Designing a nanobody against a KTSC domain

This site on a bacterial KTSC domain-containing protein poses a mixed chemical problem. A binder must cover aromatic rings on the target's strands while accommodating positive charges and the hydrogen-bonding groups of nearby loops. The binder here is a nanobody of 126 residues. All structures and effects on binding are computational predictions, not measurements.

Target: MERSPVSSSNVESVGYDEDSETLEVEFKNGTLYQYFDVPQSAFNGLVNADSVGGYLAENIKGVYRYSRV

Starting nanobody: EVQLLESGGGLVQAGDSLRLSCAASGRTSSIYAMGWFRQAPGKEREFVAAIIWGSGSTYYADSVKGRFTISRDNAKNTVYLQMNSLKPEDTAIYYCAAERLDGPPGADYDDAYAYWGQGTQVTVSS

Co-folded model of the target and the binder:
């Protein structure tokens, strides 16, 4: 999945696949996680947030199923 | 940032109970979860238990379910691990760890945790 860099203390890049509704997050420690059944509105919220890490914590983490890639 | 200090380790006999404590200090408002990992000599570090700071949800490794209980005291920023029915195979250095709000989602993966204590030795003799 293609990812774009973001400005964050702990997130390196994020990507989204609209067809599969899959959000992919690369963390600065090199780990990759995918979140499933993520609506495009949540992805748009993440990339436009004042704090990418804060949005992730409040709106993605604990809400959507995930897998470590 | 965040400092973690474990206490409560020691030498006990099989069947005994022991309670570990982990006090967090510093930027504790940035904590998403706290957990315990352990490492026996010659083995990889393994997940033991975790608690999500906001929800109170708890997670346990299969090897400790029913014997260990993780809990927290919100007022003291402290997490406890109550270890009952201890076995010699529970012998390890026990590490407290904390996960950042902006960190990876897995509470049972050690690479999800940004902050680590120095560890406390637990030895269970037969």
């Amino acid at each position: 999945m293609e990812r774009s860099p973001v400005s964050s203390s702990n997130v390196e890049s994020v990507g989204y696949d609209e067809d599969s509704e899959t959000l992919e997050v690369e963390f600065k420690n090199g780990t990759l996680y995918q979140y499933f059944d993520v609506p495009q509105s949540a992805f748009n919220g993440l990339v436009n947030a004042d704090s990418v890490g804060g949005y992730l914590a409040e709106n993605i983490k604990g809400v959507y199923r995930y897998s470590r890639v | 940032e965040v400092q973690l200090l474990e206490s409560g380790g020691g030498l006990v006999q099989a069947g005994d109970s022991l309670r570990l404590s982990c006090a967090a200090s510093g930027r504790t408002s940035s904590i998403y979860a706290m957990g315990w990992f352990r490492q026996a000599p010659g083995k990889e570090r393994e997940f033991v238990a975790a608690i999500i700071w906001g929800s109170g949800s708890t997670y346990y490794a299969d090897s400790v379910k029913g014997r260990f209980t993780i809990s927290r005291d919100n007022a003291k920023n402290t997490v406890y691990l109550q270890m009952n029915s201890l076995k010699p195979e529970d012998t390890a250095i026990y590490y407290c760890a904390a996960e950042r709000l902006d960190g990876p989602p897995g509470a049972d993966y050690d690479d999800a945790y940004a902050y680590w204590g120095q560890g406390t030795q637990v030895t269970v003799s037969s």

Numbering is sequential along each chain, with no antibody scheme, and residues are the binder's unless marked as the target's. The starting design makes contact mainly through its third binding loop, CDR3, where all replacements lie unless noted. Each step is built on and compared with the reference, the best design so far.

Q: Suppose D102E/P104S/Y109L/D111N were present. Asp102 touches target Ser9, Asn10 and Gly53; Pro104, target Phe27, Tyr33 and Lys61; Tyr109, target Tyr33 and Arg68; and Asp111, target Asn29, Thr31 and Arg68. Would the nanobody become a poorer binder?

A: Yes, a poorer one is predicted, and the start remains the reference. The variant cannot be placed reliably, so its contacts are unknown. Losing two rings and the salt bridge from Asp111 to target Arg68 may contribute.

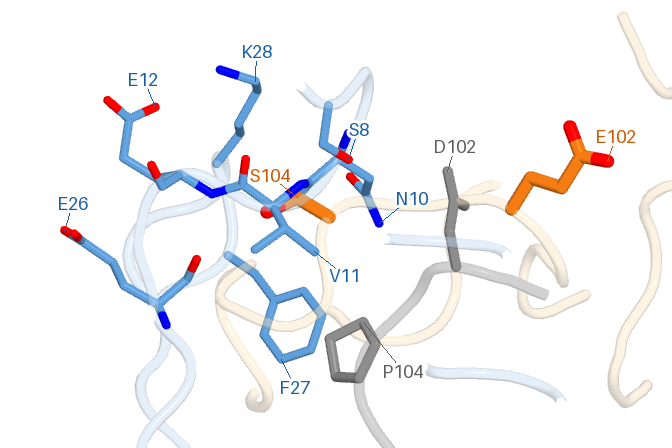
P104S/D102E is laid onto the reference pose near target Asn10 and Phe27, with old side chains gray, new ones orange and target residues blue. These views use one predicted model apiece and draw its polar contacts as dashes; the discussion ignores those that don't recur across predictions.

Q: Would Y32W/E99Q hurt the binder's grip? Tyr32, in CDR1, rests against target Lys61, and Glu99 forms a salt bridge with that lysine.

A: No, it is predicted to improve it greatly, and the variant becomes the reference. Trp32 still lies against target Lys61, while Gln99 has no lasting contact. Pro105 gains a backbone hydrogen bond to target Tyr66, and Asp111 leaves target Thr31. The broader ring may cover the lysine's hydrocarbon stem better, though either replacement could be responsible.

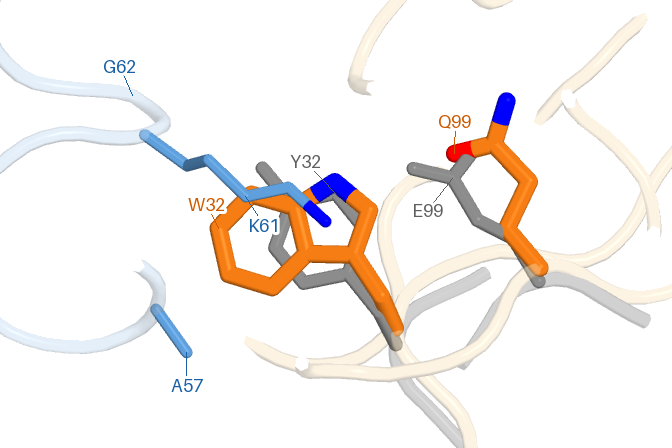
Y32W/E99Q is shown with target Ala57, Lys61 and Gly62.

Q: Should I worry about P105L/Y109E? Pro105 nestles among target Phe27, Tyr33, Tyr35, Lys61 and Tyr66, and Tyr109 leans on target Arg68.

A: Yes, binding is predicted to worsen sharply, so the reference stays. No dependable pose emerges. Glutamate could in principle pair with arginine, but that may not repay the loss of tyrosine's flat face and proline's rigidity.

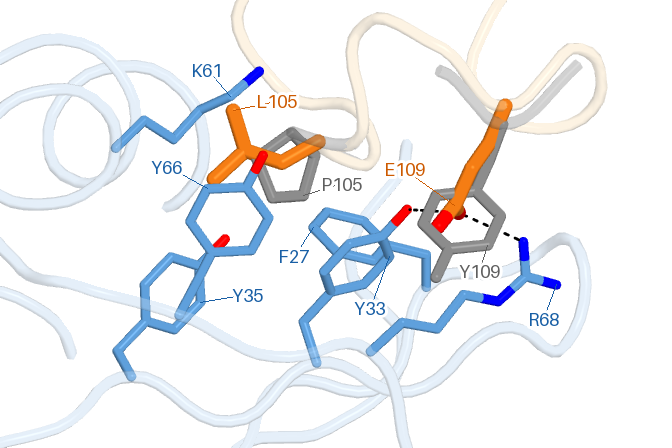
P105L/Y109E is shown with target Tyr33, Tyr66 and Arg68.

Q: Suppose L101Y/P105L/D111S were present. Leu101 touches target Ala57 and has a backbone hydrogen bond to target Lys61, Pro105 sits in the target's aromatic patch, and Asp111 bonds to target Asn29 and Arg68. Would this be a poorer binder?

A: Yes, a much poorer one is expected, and it is set aside. Its placement is uncertain, but serine cannot keep the salt bridge, and the larger side chains may crowd the loop.

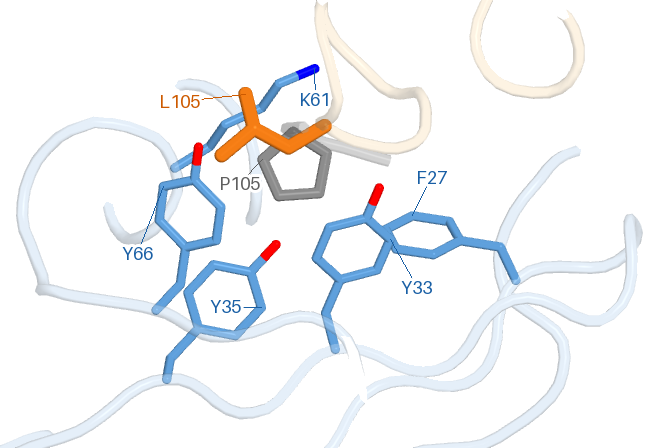
P105L appears with target Phe27, Tyr35 and Tyr66.

Q: Would Y109R/D111F hurt the grip? Both existing residues engage target Arg68, and Asp111 also has a backbone hydrogen bond to target Asn29.

A: Yes, modelled binding weakens greatly, and the reference stands. The new contacts are unresolved. Removing a negative charge and adding a positive one beside the target's arginine plausibly turns attraction into repulsion.

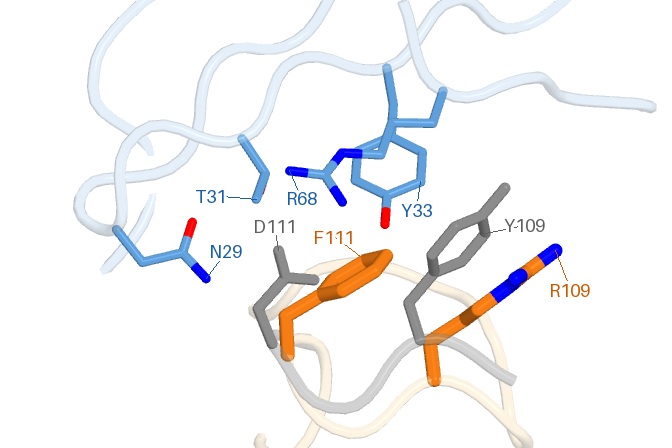
D111F/Y109R appears with target Asn29 and Arg68.

Q: Should I worry about D102Y/P104D/P105I/G106K? Asp102 hydrogen-bonds to target Ser9 and Asn10, both prolines cover the aromatic patch, and Gly106 grazes target Tyr33 and Tyr66.

A: Yes, predicted binding falls steeply, and these replacements are dropped. With no trustworthy pose, one can only suspect lost hydrogen bonds and a loop no longer shaped by its prolines.

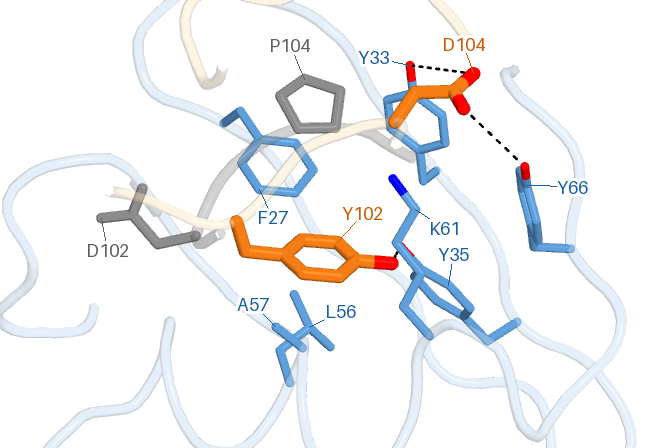
D102Y/P104D is drawn with target Phe27, Tyr33 and Lys61.

Q: Suppose R100M/P105E/A107P were present. Arg100 has a backbone hydrogen bond to target Lys61, Pro105 occupies the aromatic patch, and Ala107 brushes target Tyr66. Would this be a poorer binder?

A: No, a better one is predicted, and it becomes the reference. Met100 keeps the backbone bond and Pro107 the light touch. Glu105 lies against target Tyr35, Lys61 and Tyr66, with a hydrogen bond to target Tyr35 and a backbone one to target Tyr33. Asp102 trades its backbone bond to target Asn10 for a side-chain one. Glutamate may suit the patch's polar edge while Pro107 stiffens the loop, but their effects are not separated.

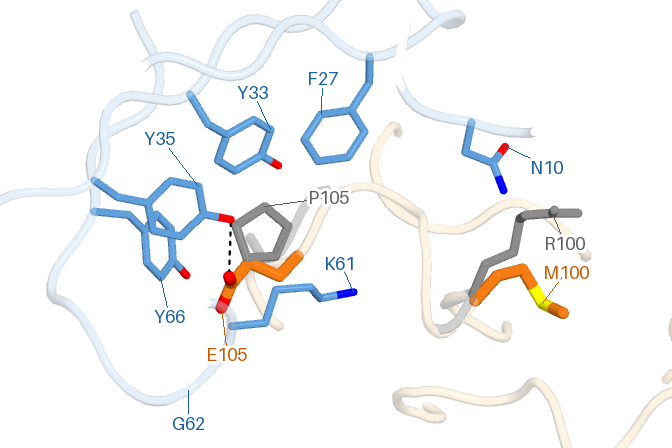
P105E/R100M is drawn with target Tyr33, Tyr35 and Lys61.

Q: Would E105R/Y109L hurt the grip? Glu105 bonds to target Tyr33 and Tyr35, and Tyr109 rests on target Arg68.

A: Yes, binding is expected to weaken greatly, so the reference is kept. The variant has no clear position. Arginine may be repelled by target Lys61, and leucine lacks a ring to lay against target Arg68.

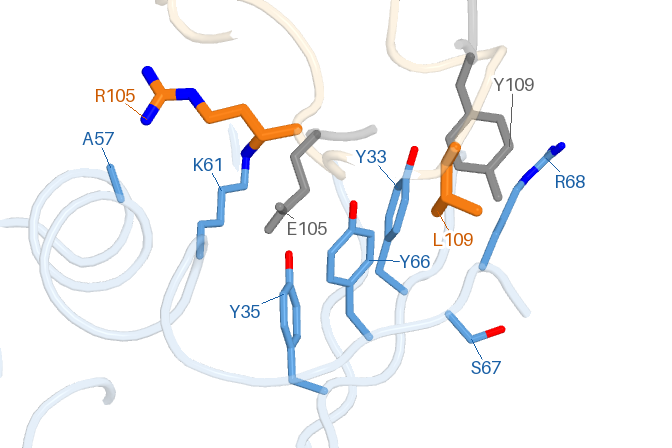
E105R/Y109L is shown with target Tyr35, Lys61 and Arg68.

Q: Is D102Q/G103M cause for worry? Asp102 contacts target Asn10 and Gly53, and Gly103 makes a backbone hydrogen bond to target Lys61.

A: Yes, computed binding is far worse, and neither replacement is kept. Although the pose is uncertain, this stretch of loop probably has little room for longer side chains, and may need backbone angles that favor glycine.

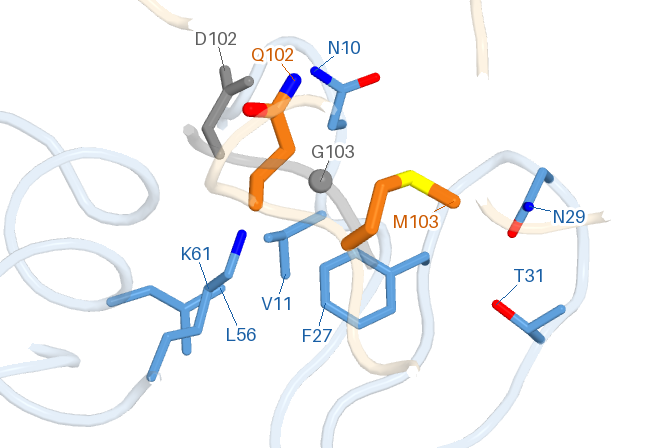
D102Q/G103M is laid onto the reference pose near target Asn10, Phe27 and Lys61.

Q: Suppose L101M/D102R/Y109D were present. Leu101 meets target Ala57 and Lys61, Asp102 meets target Asn10 and Gly53, and Tyr109 meets target Arg68. Would this be a poorer binder?

A: Yes, a far poorer one is predicted, leaving the reference unchanged. No contacts can be assigned. A long, positive arginine may fit badly where a short acid sits, and aspartate cannot supply tyrosine's packing surface.

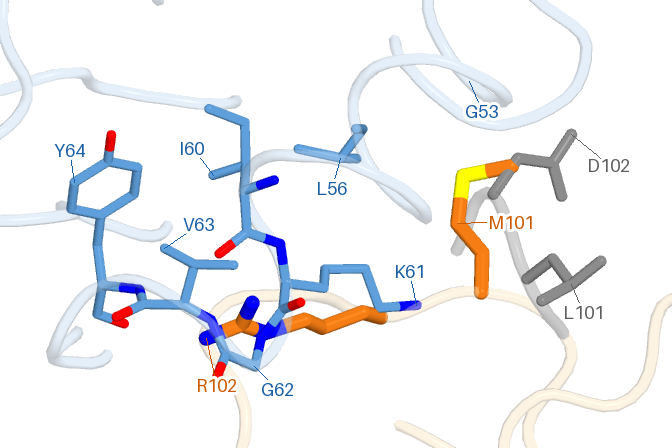
L101M/D102R is overlaid on the reference pose near target Gly53, Leu56 and Lys61.

Q: Would D102Y/G103F/E105L hurt the grip? Asp102 hydrogen-bonds to target Asn10, Gly103 to target Lys61, and Glu105 to target Tyr33 and Tyr35.

A: Yes, modelled binding drops sharply, and the variant is discarded. It finds no convincing pose. Despite the target's aromatic surface, added hydrophobic bulk may cause crowding while removing useful polar groups.

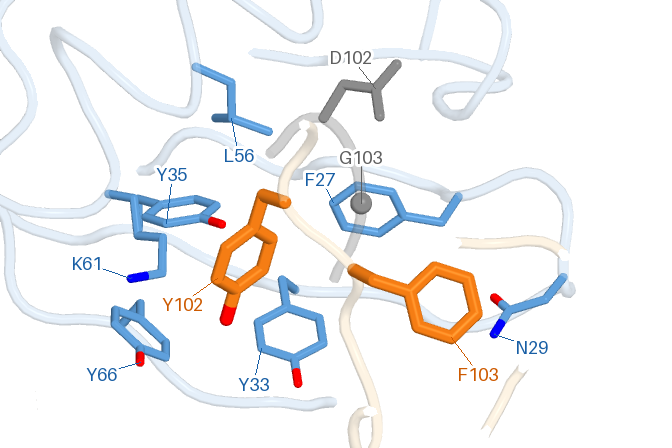
D102Y/G103F appears with target Phe27, Tyr33 and Lys61.

Q: Should I worry about D102N/E105L/Y109P/D111G? Asp102 bonds to target Asn10 and Glu105 to target Tyr35, while Tyr109 and Asp111 engage target Arg68.

A: Yes, binding is predicted to be much worse, and the reference holds. The geometry is unsettled, but removing three acids probably weakens attraction to a site bearing lysine and arginine.

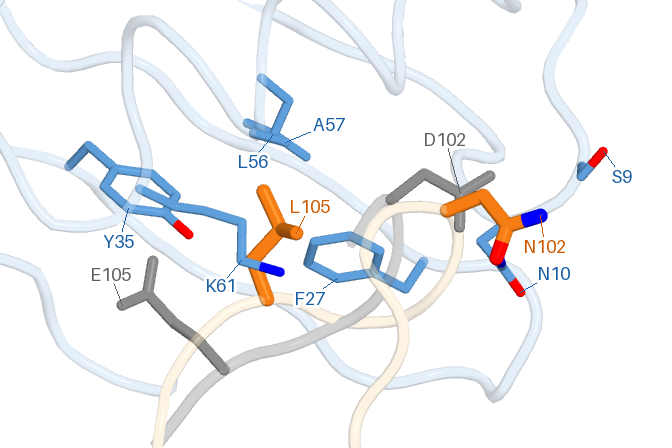
D102N/E105L is laid onto the reference pose near target Asn10, Tyr35 and Lys61.

Q: Suppose G103A/G106V/D111N/A112L were present. Gly103 bonds to target Lys61 and Asp111 to target Asn29 and Arg68, while Gly106 and Ala112 skim target Tyr66 and Tyr33, respectively. Would this be a poorer binder?

A: Yes, a much poorer one is computed, and nothing carries forward. There is no reliable structure to inspect. Replacing the glycines may strain the loop, and asparagine mimics aspartate's shape without its charge.

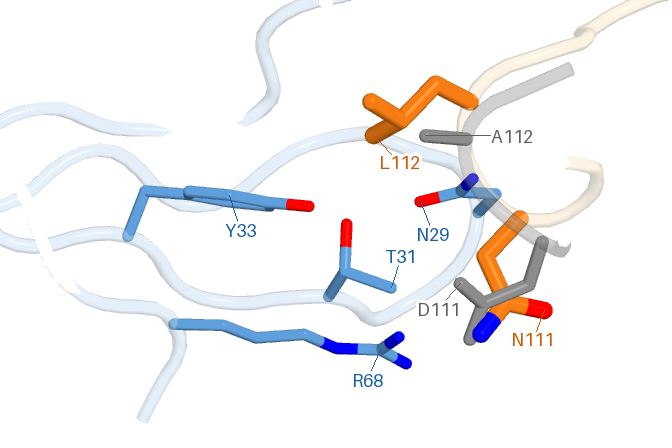
D111N/A112L is drawn with target Asn29, Tyr33 and Arg68.

Q: Would W32F/L101G/E105T hurt the grip? Trp32 in CDR1 lies on target Lys61, Leu101 touches target Ala57 and Lys61, and Glu105 bonds to target Tyr33 and Tyr35.

A: Yes, a large loss of binding is predicted, so the reference remains. The binder's placement is unclear. Threonine may be too short to reach target Tyr35, phenylalanine offers less surface, and glycine may loosen the loop.

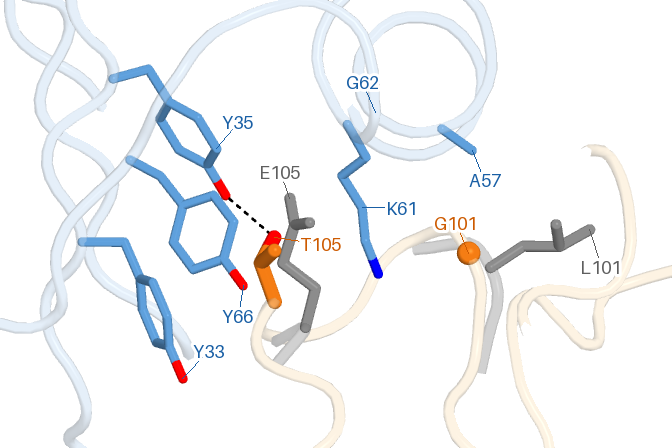
E105T/L101G is shown with target Tyr35, Ala57 and Lys61.

Q: Should I worry about A33L/I52N/M100R/L101A? Ala33 in CDR1 and Ile52 in CDR2 have no persistent target contact. Met100 and Leu101 make backbone hydrogen bonds to target Lys61, and Leu101 also touches target Ala57.

A: No, binding is predicted to improve, and this becomes the reference. The restored Arg100 lies against target Asn10, and Asp102 regains a hydrogen bond to target Ser9. Ala101 gives up target Ala57, but both backbone bonds survive, suggesting that leucine's bulk is dispensable. Leu33 and Asn52 make no lasting contact, so the interface does not explain any part they play.

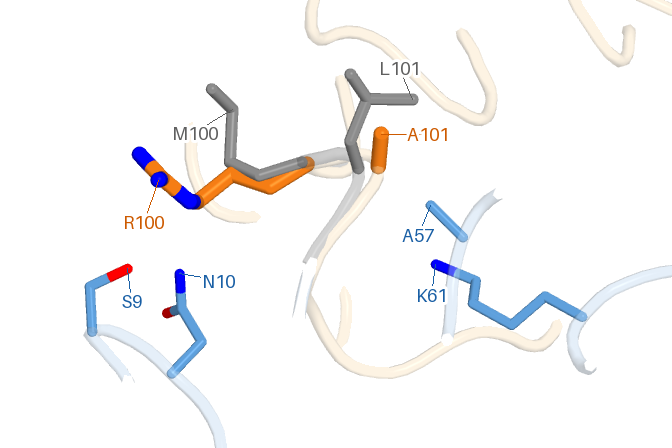
L101A/M100R appears with target Asn10, Ala57 and Lys61.

Q: Suppose P104D/G106L/P107D/D111E were present. Pro104 covers target Phe27 and Tyr33, Gly106 and Pro107 graze target Tyr66, and Asp111 bonds to target Asn29 and Arg68. Would this be a poorer binder?

A: Yes, a far poorer one is expected, and it is not kept. No pose is well supported. Burying an acid against aromatic rings is probably costly, and losing two prolines may relax the loop's shape.

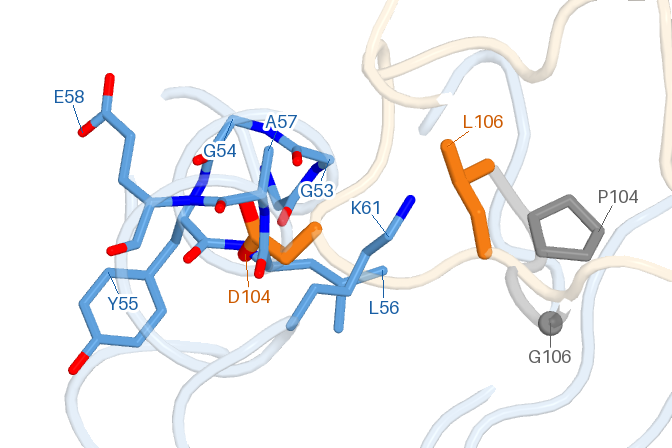
P104D/G106L is overlaid on the reference pose near target Gly53, Ala57 and Lys61.

The best design overall comes from the A33L/I52N/M100R/L101A step and carries Y32W/A33L/I52N/E99Q/L101A/P105E/A107P relative to the start. Its interface is modelled with confidence, and it is predicted to bind far better than the starting nanobody.

Final nanobody: EVQLLESGGGLVQAGDSLRLSCAASGRTSSIWLMGWFRQAPGKEREFVAAINWGSGSTYYADSVKGRFTISRDNAKNTVYLQMNSLKPEDTAIYYCAAQRADGPEGPDYDDAYAYWGQGTQVTVSS

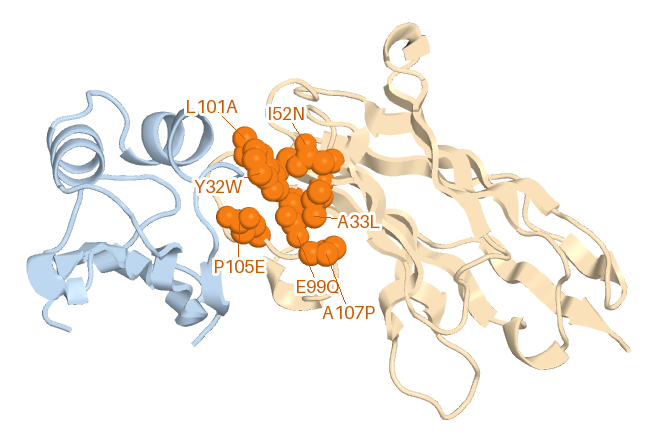
The final complex shows the target in pale blue, the binder in pale orange and side chains that differ from the start as orange spheres.

Because every step combines replacements, the preferences of single positions are inferences. The predictions favor a CDR3 that holds target Lys61 through backbone hydrogen bonds from positions 100, 101 and 103, with tryptophan at 32 resting on the same lysine. Arginine or methionine serves at 100 and alanine or leucine at 101, and a salt bridge from 99 appears unnecessary.

They also favor a short acid at 102 for target Ser9 and Asn10, glycine at 103, and proline at 104 against target Phe27 and Tyr33. Position 105 accepts proline, while the best designs use glutamate to reach target Tyr35. Target Arg68 is best served by an aromatic ring at 109 and aspartate at 111. The predictions argue against added bulk at 102, 103 or 106, leucine or isoleucine at 105, an acid at 104 or 109, loss of the acid at 111, and positive charges facing target Lys61 or Arg68.